# Side-chain edits to a minibinder against a Flavobacterium outer membrane protein

The target is an outer membrane protein beta-barrel domain-containing protein from Flavobacterium, and the binder is an 87-residue minibinder.

Target sequence: MKKVILTVAAVFAFGFANAQDKSASSDAIKFGVKGGVQFTNFNADFDTDGKTGFYVGGLADFTVSEKFHVQPELLFSAEGAETTDGFDLGISYLRVPVMAKYYVMEGLNIQAGPEVAFKVATAEDIVDDFTKSVDFGLGFGAGYEMTNGLMFDARYNLGLSDINDVDGDPDSIKNTGFQIGLGYRF

Starting binder sequence: HHLLRFLEEQARVLERVFRQMEEGFRFLREIREWLYRERRRRPGMREIISNAIMVVEGMEFVLALFYRAYQALYNMVMEAIEELRHQ

Modelled complex:
């Protein structure tokens, strides 16, 4: 009996047992994987060159209504910039976007949402010393979802928080980036 | 009787999800193989295409983590069904 009760609890925790209400779409929660390339930089008072990076991770797509979904994501994200002489200012984050998705046509959506990110690695030790551990921002984008589970998206990421951690330095440093990729929803 | 039927339905949902994940692995494999062919055809783009291959391999890894988690859940569901059938 304890095993059966635990199993029922696990089914609810994974979101499979919420099929009692037919007012939403037939699939209230879908999970997926996504990954792609990104082109990131800093918005700062000094010049930096853009950096090509990547992201990969998982998503949970919650159907709120016929045309409105909320999609938390958990992404490993290689970002940052380079100095104008080529020194690597790379920062890797664990990003947690929470995207509102509005479907303008079947499968085609626009997206916006807040993001929080936690620094997990840097290209150079000095970058770790002089950057903050947490970044806040907004994402804006569009996506296309096919009925076979394949999806594509593009997203512009706009950092809102100053990640500069150098005491006495008045210069603000904010992440910016554009990402494009694909995913599979199941 | 109600609980048993509920768990049997969850097992069927999970079996469908496994088939969907297997299609996902197949799709990702096809993209990865296409990228390998394009890398050979376009040596001037070798670095970019190799990075794309790494991204697809990362997606396969994350999908595999989901698959293992759902497999564990499925095993729990089937054990609970068996326990209820022997009561």
């Amino acid at each position: 009996m304890k095993k059966v009760i635990l199993t029922v609890a696990a089914v609810f925790a994974f979101g499979f047992a919420n099929a009692q209400d037919k007012s939403a779409s037939s699939d209230a929660i879908k999970f997926g994987v996504k990954g792609g390339v990104q082109f990131t930089n800093f918005n700062a008072d000094f010049d930096t060159d853009g950096k090509t990076g990547f992201y990969v991770g998982g998503l949970a797509d919650f159907t709120v209504s016929e045309k409105f979904h909320v999609q938390p994501e958990l992404l490993f994200s290689a970002e940052g910039a380079e100095t104008t002489d080529g020194f690597d200012l790379g920062i890797s984050y664990l990003r947690v976007p929470v995207m509102a998705k509005y479907y303008v046509m079947e499968g085609l959506n626009i997206q916006a949402g807040p993001e929080v990110a936690f620094k997990v690695a840097t290209a150079e030790d000095i970058v770790d010393d002089f950057t903050k551990s947490v970044d806040f921002g907004l994402g804006f984008g569009a996506g296309y979802e096919m009925t076979n589970g394949l999806m594509f998206d593009a997203r512009y990421n706009l950092g809102l928080s100053d990640i500069n951690d150098v005491d006495g330095d008045p210069d603000s440093i904010k992440n910016t980036g554009f990402q494009i990729g694909l995913g599979y929803r199941f | 009787h109600h609980l048993l039927r509920f768990l049997e339905e969850q097992a069927r949902v999970l079996e469908r999800v496994f088939r969907q994940m297997e299609e996902g692995f197949r799709f990702l494999r096809e993209i990865r193989e296409w990228l390998y062919r394009e890398r050979r055809r376009r040596p001037g783009m070798r670095e970019i295409i190799s990075n794309a291959i790494m991204v697809v391999e990362g997606m396969e890894f994350v999908l595999a983590l989901f698959y293992r988690a759902y497999q564990a859940l499925y095993n729990m569901v089937m054990e609970a069904i068996e326990e209820l059938r022997h009561q």

The site spans the target's N-terminal helical region, including V4, T7, V11, F14 and F16, and a stretch of its β-sheet. On the sheet, F31, V33, F54, L182 and F186 lie alongside the glycines G35, G36 and G57. The binder meets this largely nonpolar surface with its helices 1 and 2.

All structures and binding outcomes here are computed rather than measured. Each trial makes an edit to the current lead, the best design up to that point.

## Trial 1: Y70W

Binder Y70, on helix 2, rests against target F14, F16 and F186. If Y70W is tested, it should come out far behind the starting design. The variant has no reliable modelled placement on the target, and Y70 stays. The larger indole ring probably does not fit among these phenylalanines.

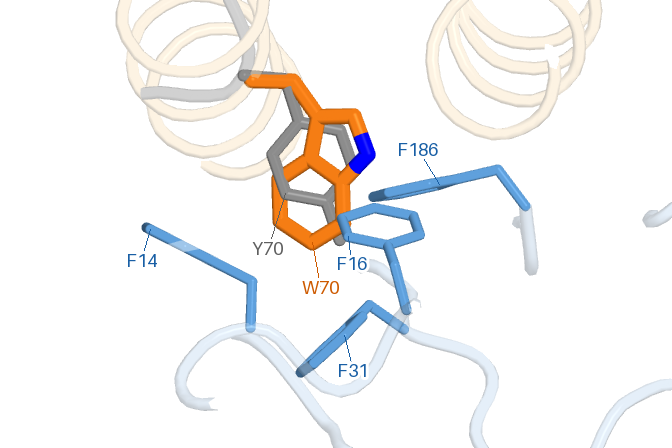
Y70W is overlaid on the earlier pose, with the old side chain in gray, the new one in orange and target F14, F16, F31 and F186 in blue. Only one of the repeated predictions is pictured each time, with dashes for its possible hydrogen bonds; the text counts only contacts that most of the models share.

## Trial 2: F66R

Binder F66, a turn earlier on helix 2, contacts target F31, V33 and F186. With F66R introduced, predicted affinity falls sharply. No convincing complex emerges, so the edit is dropped. Arginine would likely bury a charge in a nonpolar patch, giving up its contact with water for little in return.

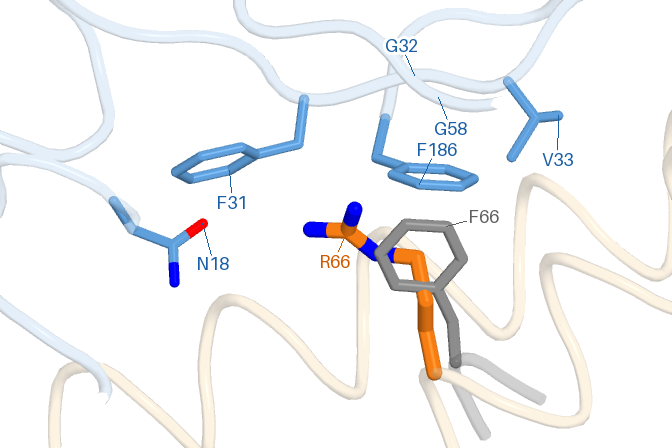
F66R is shown with nearby target residues, including F31, V33 and F186.

## Trial 3: Y70F

This edit removes the hydroxyl from binder Y70, whose side chain sits against target F14, F16 and F186. Bearing Y70F, the binder is predicted to bind more strongly, and it becomes the current lead. F70 keeps target F14 and F186 and, in this model, meets F31 in place of F16. Together with Y70W, the result suggests that a six-membered ring suits the space and that a polar tip is a burden there.

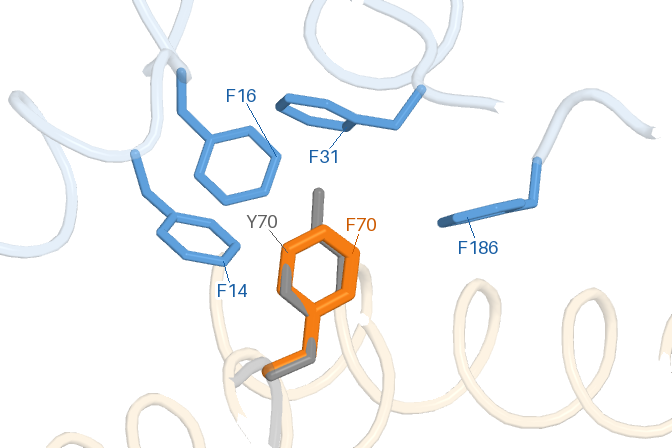
Y70F is shown with target F14, F16, F31 and F186.

## Trial 4: M21E

Binder M21, on helix 1, leans on target F186. If M21E is tested, it should trail the current lead by a wide margin. The binding mode becomes uncertain, and M21 is retained. Methionine can mould itself to an aromatic face, whereas a carboxylate is probably a poor partner for that ring.

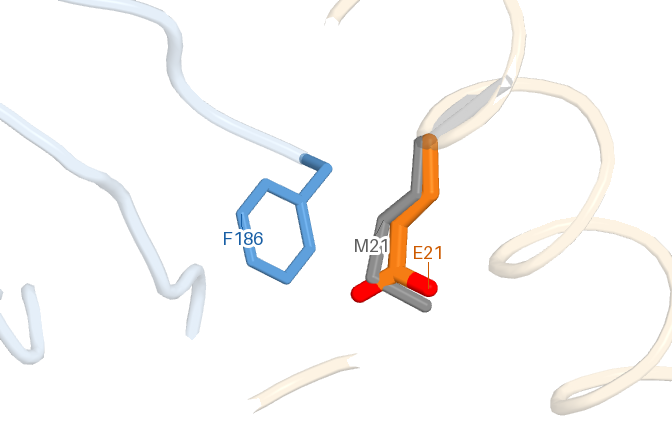
M21E is overlaid on the earlier pose beside target F186.

## Trial 5: M59W

Binder M59, on helix 2, lies across the sheet at target V33, K34, G35, V56, L182 and G183. With M59W introduced, computed affinity drops steeply. The variant cannot be placed with confidence and is set aside. A bulky, rigid ring may hold the helix away from a surface that the slender methionine follows closely.

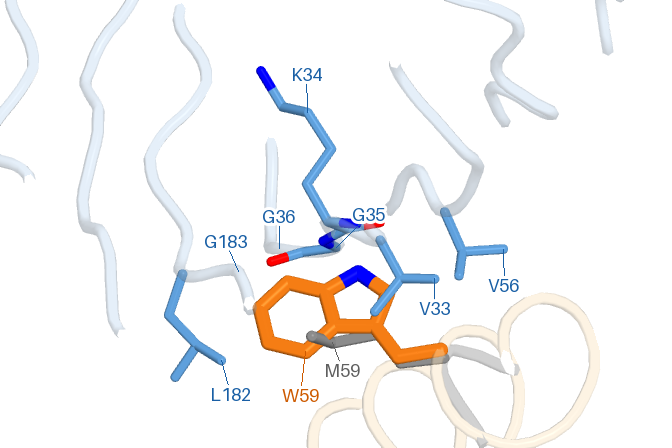
M59W is overlaid on the earlier pose near target V33, G35, V56 and L182.

## Trial 6: M59Q

Glutamine is close in size to binder M59, which covers the patch around target V33, G35 and L182. Bearing M59Q, the binder is expected to bind much less strongly. Again there is no dependable bound structure, and M59 stays. The polar amide is probably costly to bury, so the two edits together suggest that this position needs both a slim shape and nonpolar chemistry.

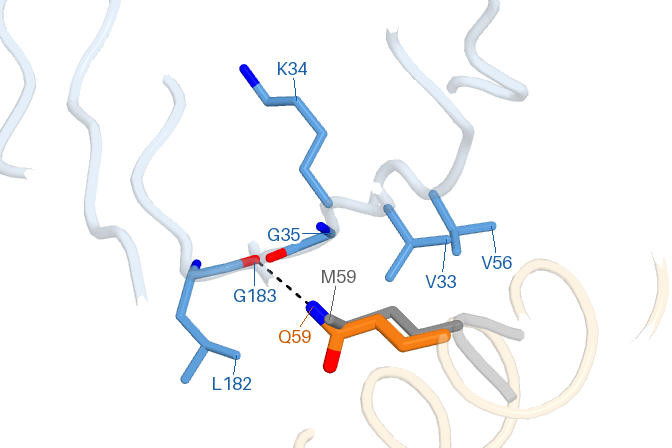
M59Q is shown with target V33, K34, G35, V56, L182 and G183.

## Trial 7: L3F

Binder L3, at the start of helix 1, touches target V4. If L3F is tested, it should finish far behind the current lead. The model offers no trustworthy arrangement for the pair, and L3 is kept. The ring may crowd the target's helix, although so small an original contact does not readily explain so large a loss.

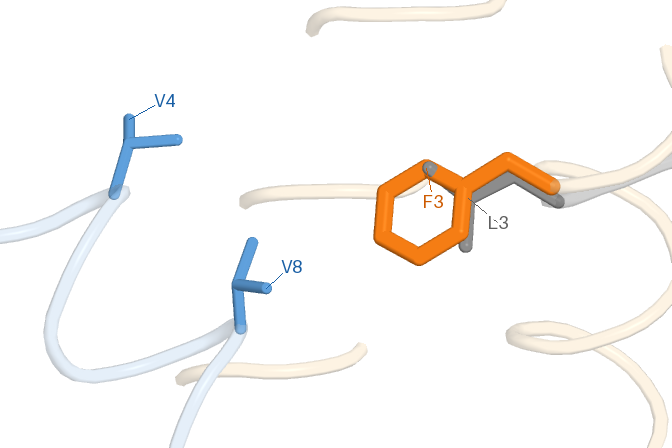
L3F is shown with target V4 and V8.

## Trial 8: E79R

Binder E79, on helix 2, only grazes target K3. With E79R introduced, modelled affinity falls a long way. The binder's position is no longer well defined, and the edit is discarded. Reversing the charge could turn attraction to the lysine into repulsion, but the faint contact is thin evidence for that explanation.

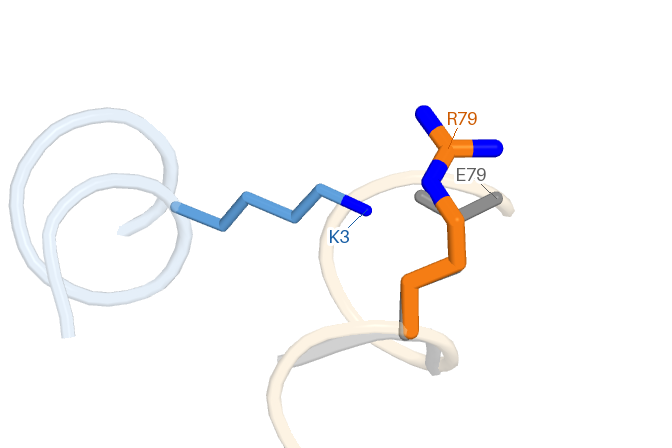
E79R is overlaid on the earlier pose beside target K3.

## Trial 9: V77H

Binder V77, on helix 2, sits against target T7. Bearing V77H, the binder is predicted to bind far more weakly, so V77 remains. The pose shifts, and H77 meets target A13 instead. Binder L3 loses target V4, while binder F6 and Q10 leave target V11 and pick up F14 and A17, respectively. The larger, more polar histidine seems to disturb how the helices line up, and the new contacts apparently do not compensate.

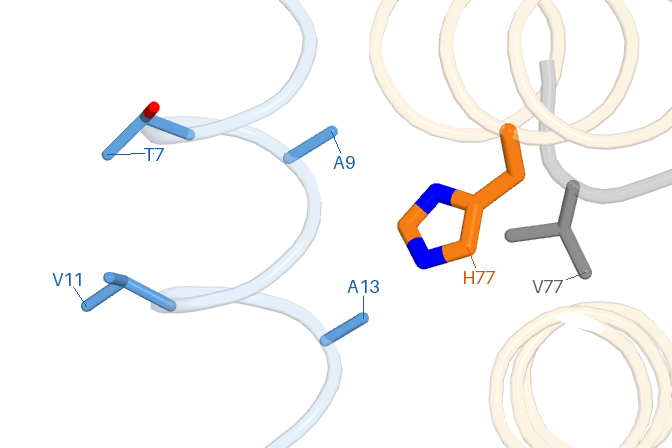
V77H is shown with target T7, A9, V11 and A13.

## Trial 10: R16N

Binder R16, on helix 1, has no consistent contact with the target. If R16N is tested, it should rank far below the current lead. No credible bound pose is found, and R16 stays. The contacts do not explain this result. Asparagine favors helices much less than arginine does, so an effect on the binder's own fold is possible.

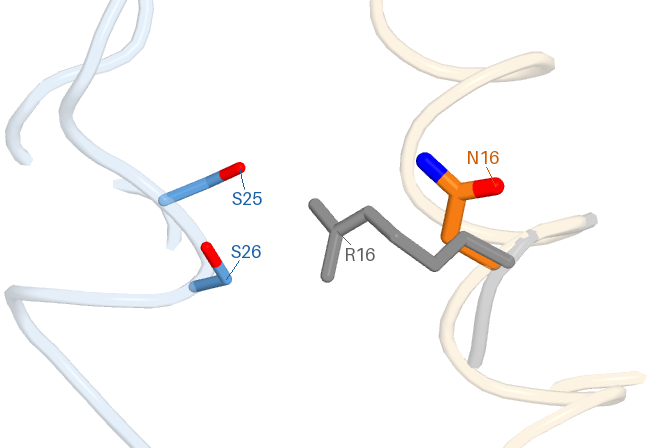
R16N is overlaid on the earlier pose with target S25 and S26.

## Trial 11: V55A

Binder V55, on helix 2, faces target G35, G36 and F54. With V55A introduced, predicted affinity rises, and the edit joins Y70F in the current lead. A55 keeps the same partners, and further contacts appear along the helix: binder E47 and N51 reach target T52, and binder I48 reaches target F39. Glycines leave the sheet's backbone exposed, and a smaller side chain over them probably lets the helix settle closer.

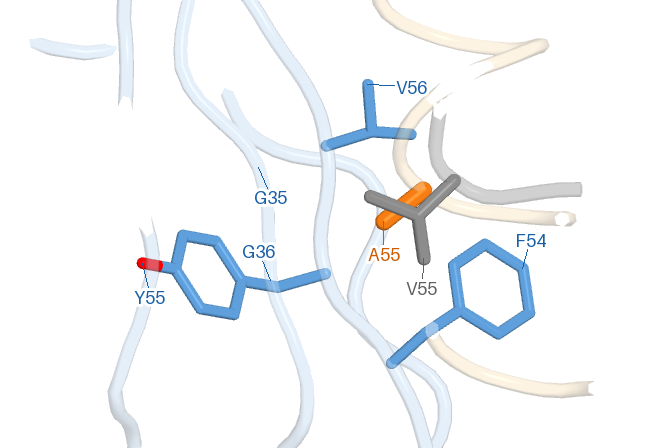
V55A is shown with target G35, G36, F54, Y55 and V56.

## Trial 12: V17K

Binder V17, on helix 1, makes only glancing contact with target F16 and F186. Bearing V17K, the binder is predicted to bind much more strongly, and the current lead becomes V17K/V55A/Y70F. K17 lies against both rings and forms a salt bridge with target D27, while binder Q20 gains contact with target F186.

Lysine probably helps in two ways, with its hydrocarbon stem filling space that valine hardly reaches and its charged tip finding an acidic partner. The like charge of target K30 is close by, but appears not to outweigh those gains.

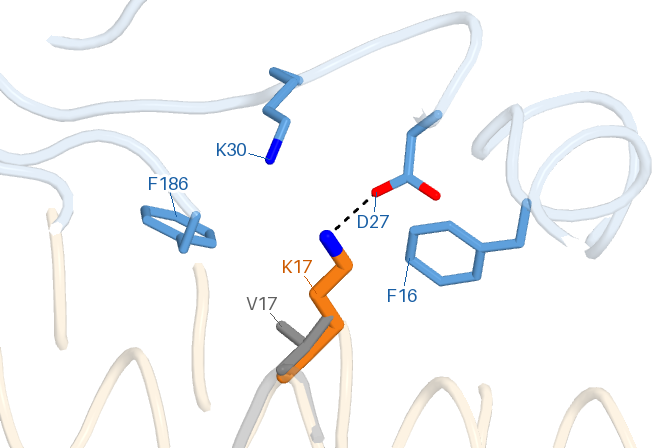
V17K is shown with target F16, D27, K30 and F186.

## Trial 13: E83S

Binder E83, late in helix 2, hydrogen-bonds to the backbone of target M1. If E83S is tested, it should come out about level with the current lead. S83 has no lasting contact with the target, and the edit is not carried forward. The lost bond likely contributes little, as is common at a chain end where water can compete.

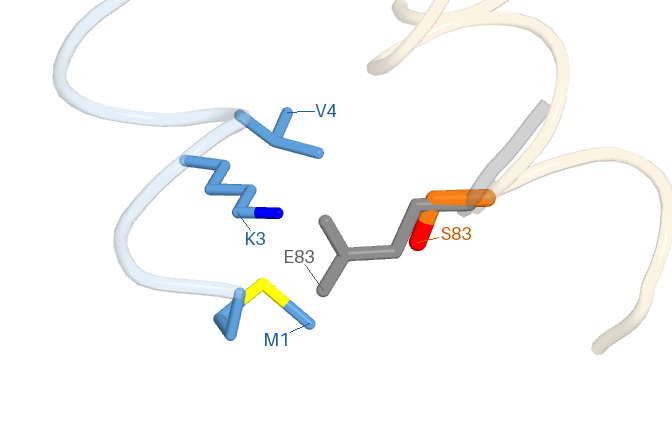
E83S is shown with target M1, K3 and V4.

## Trial 14: E23Y

Binder E23, on helix 1, brushes target Y184. With E23Y introduced, computed affinity holds roughly steady, and the current lead keeps E23. The new tyrosine does settle against target Y184. That contact may be too exposed to add much, which would explain why fuller packing brings no clear gain.

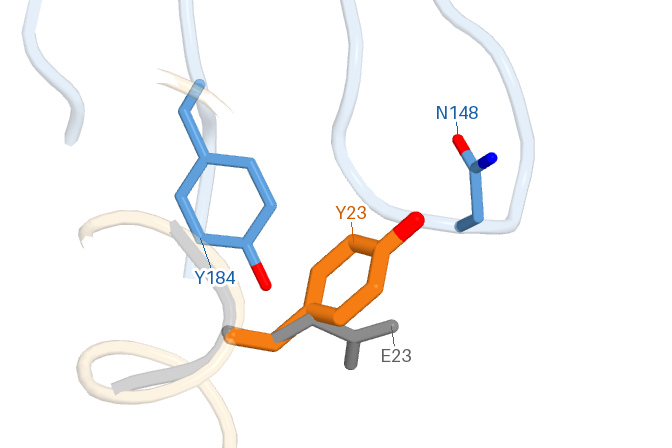
E23Y is shown with target N148 and Y184.

## Trial 15: M76Y

Binder M76, on helix 2, lies against target L6 and T7. Bearing M76Y, the binder is expected to bind with about the same strength, and the edit is not adopted. Y76 loses target L6 and only skims T7. The methionine's packing therefore seems to be a minor part of the interface.

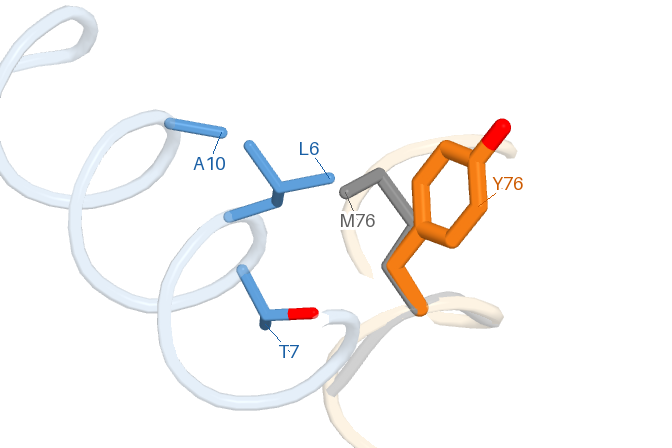
M76Y is shown with target L6, T7 and A10.

## Trial 16: Q87E

Binder Q87, in the loop at the C-terminus, lightly touches target M1. If Q87E is tested, it should roughly match the current lead. E87 makes the same marginal contact, and Q87 is retained. The added charge probably stays in solvent, where it has little effect.

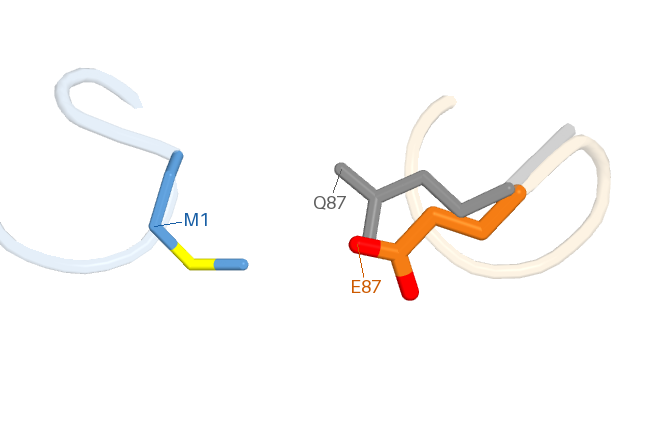
Q87E is shown with target M1.

## The V17K/V55A/Y70F design

The best design overall carries V17K/V55A/Y70F. It is predicted to bind far better than the starting design, and its interface is modelled with confidence.

Final binder sequence: HHLLRFLEEQARVLERKFRQMEEGFRFLREIREWLYRERRRRPGMREIISNAIMAVEGMEFVLALFYRAFQALYNMVMEAIEELRHQ

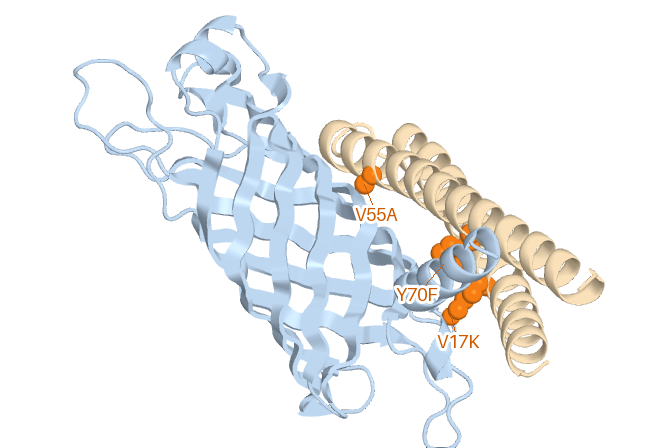
The whole final complex is shown with the target in pale blue, the binder in pale orange and the side chains that differ from the start as orange spheres.

## What the predictions favor

The predictions favor close nonpolar packing around target F14, F16, F31 and F186. On the binder, that means phenylalanine at 66 and 70 and methionine at 21, with L63 and L73 alongside, though neither leucine is varied here. Lysine is favored at binder position 17, apparently because it can cross the aromatic rings and deliver its charge to target D27.

Over the target's glycine-rich sheet, side chains that lie low do best: alanine at binder position 55 and flexible methionine at 59. Against the target's helix, binder L3 and V77 fare better than their bulkier replacements. Binder R16 and E79 are also worth keeping, although their contacts reveal little about why. Binder positions 23, 76, 83 and 87 each tolerate the one edit tried, without clear benefit.

The predictions argue against tryptophan at binder positions 59 and 70, a polar amide at 59, and charges such as E21 or R66 that face nonpolar target residues with no evident partner.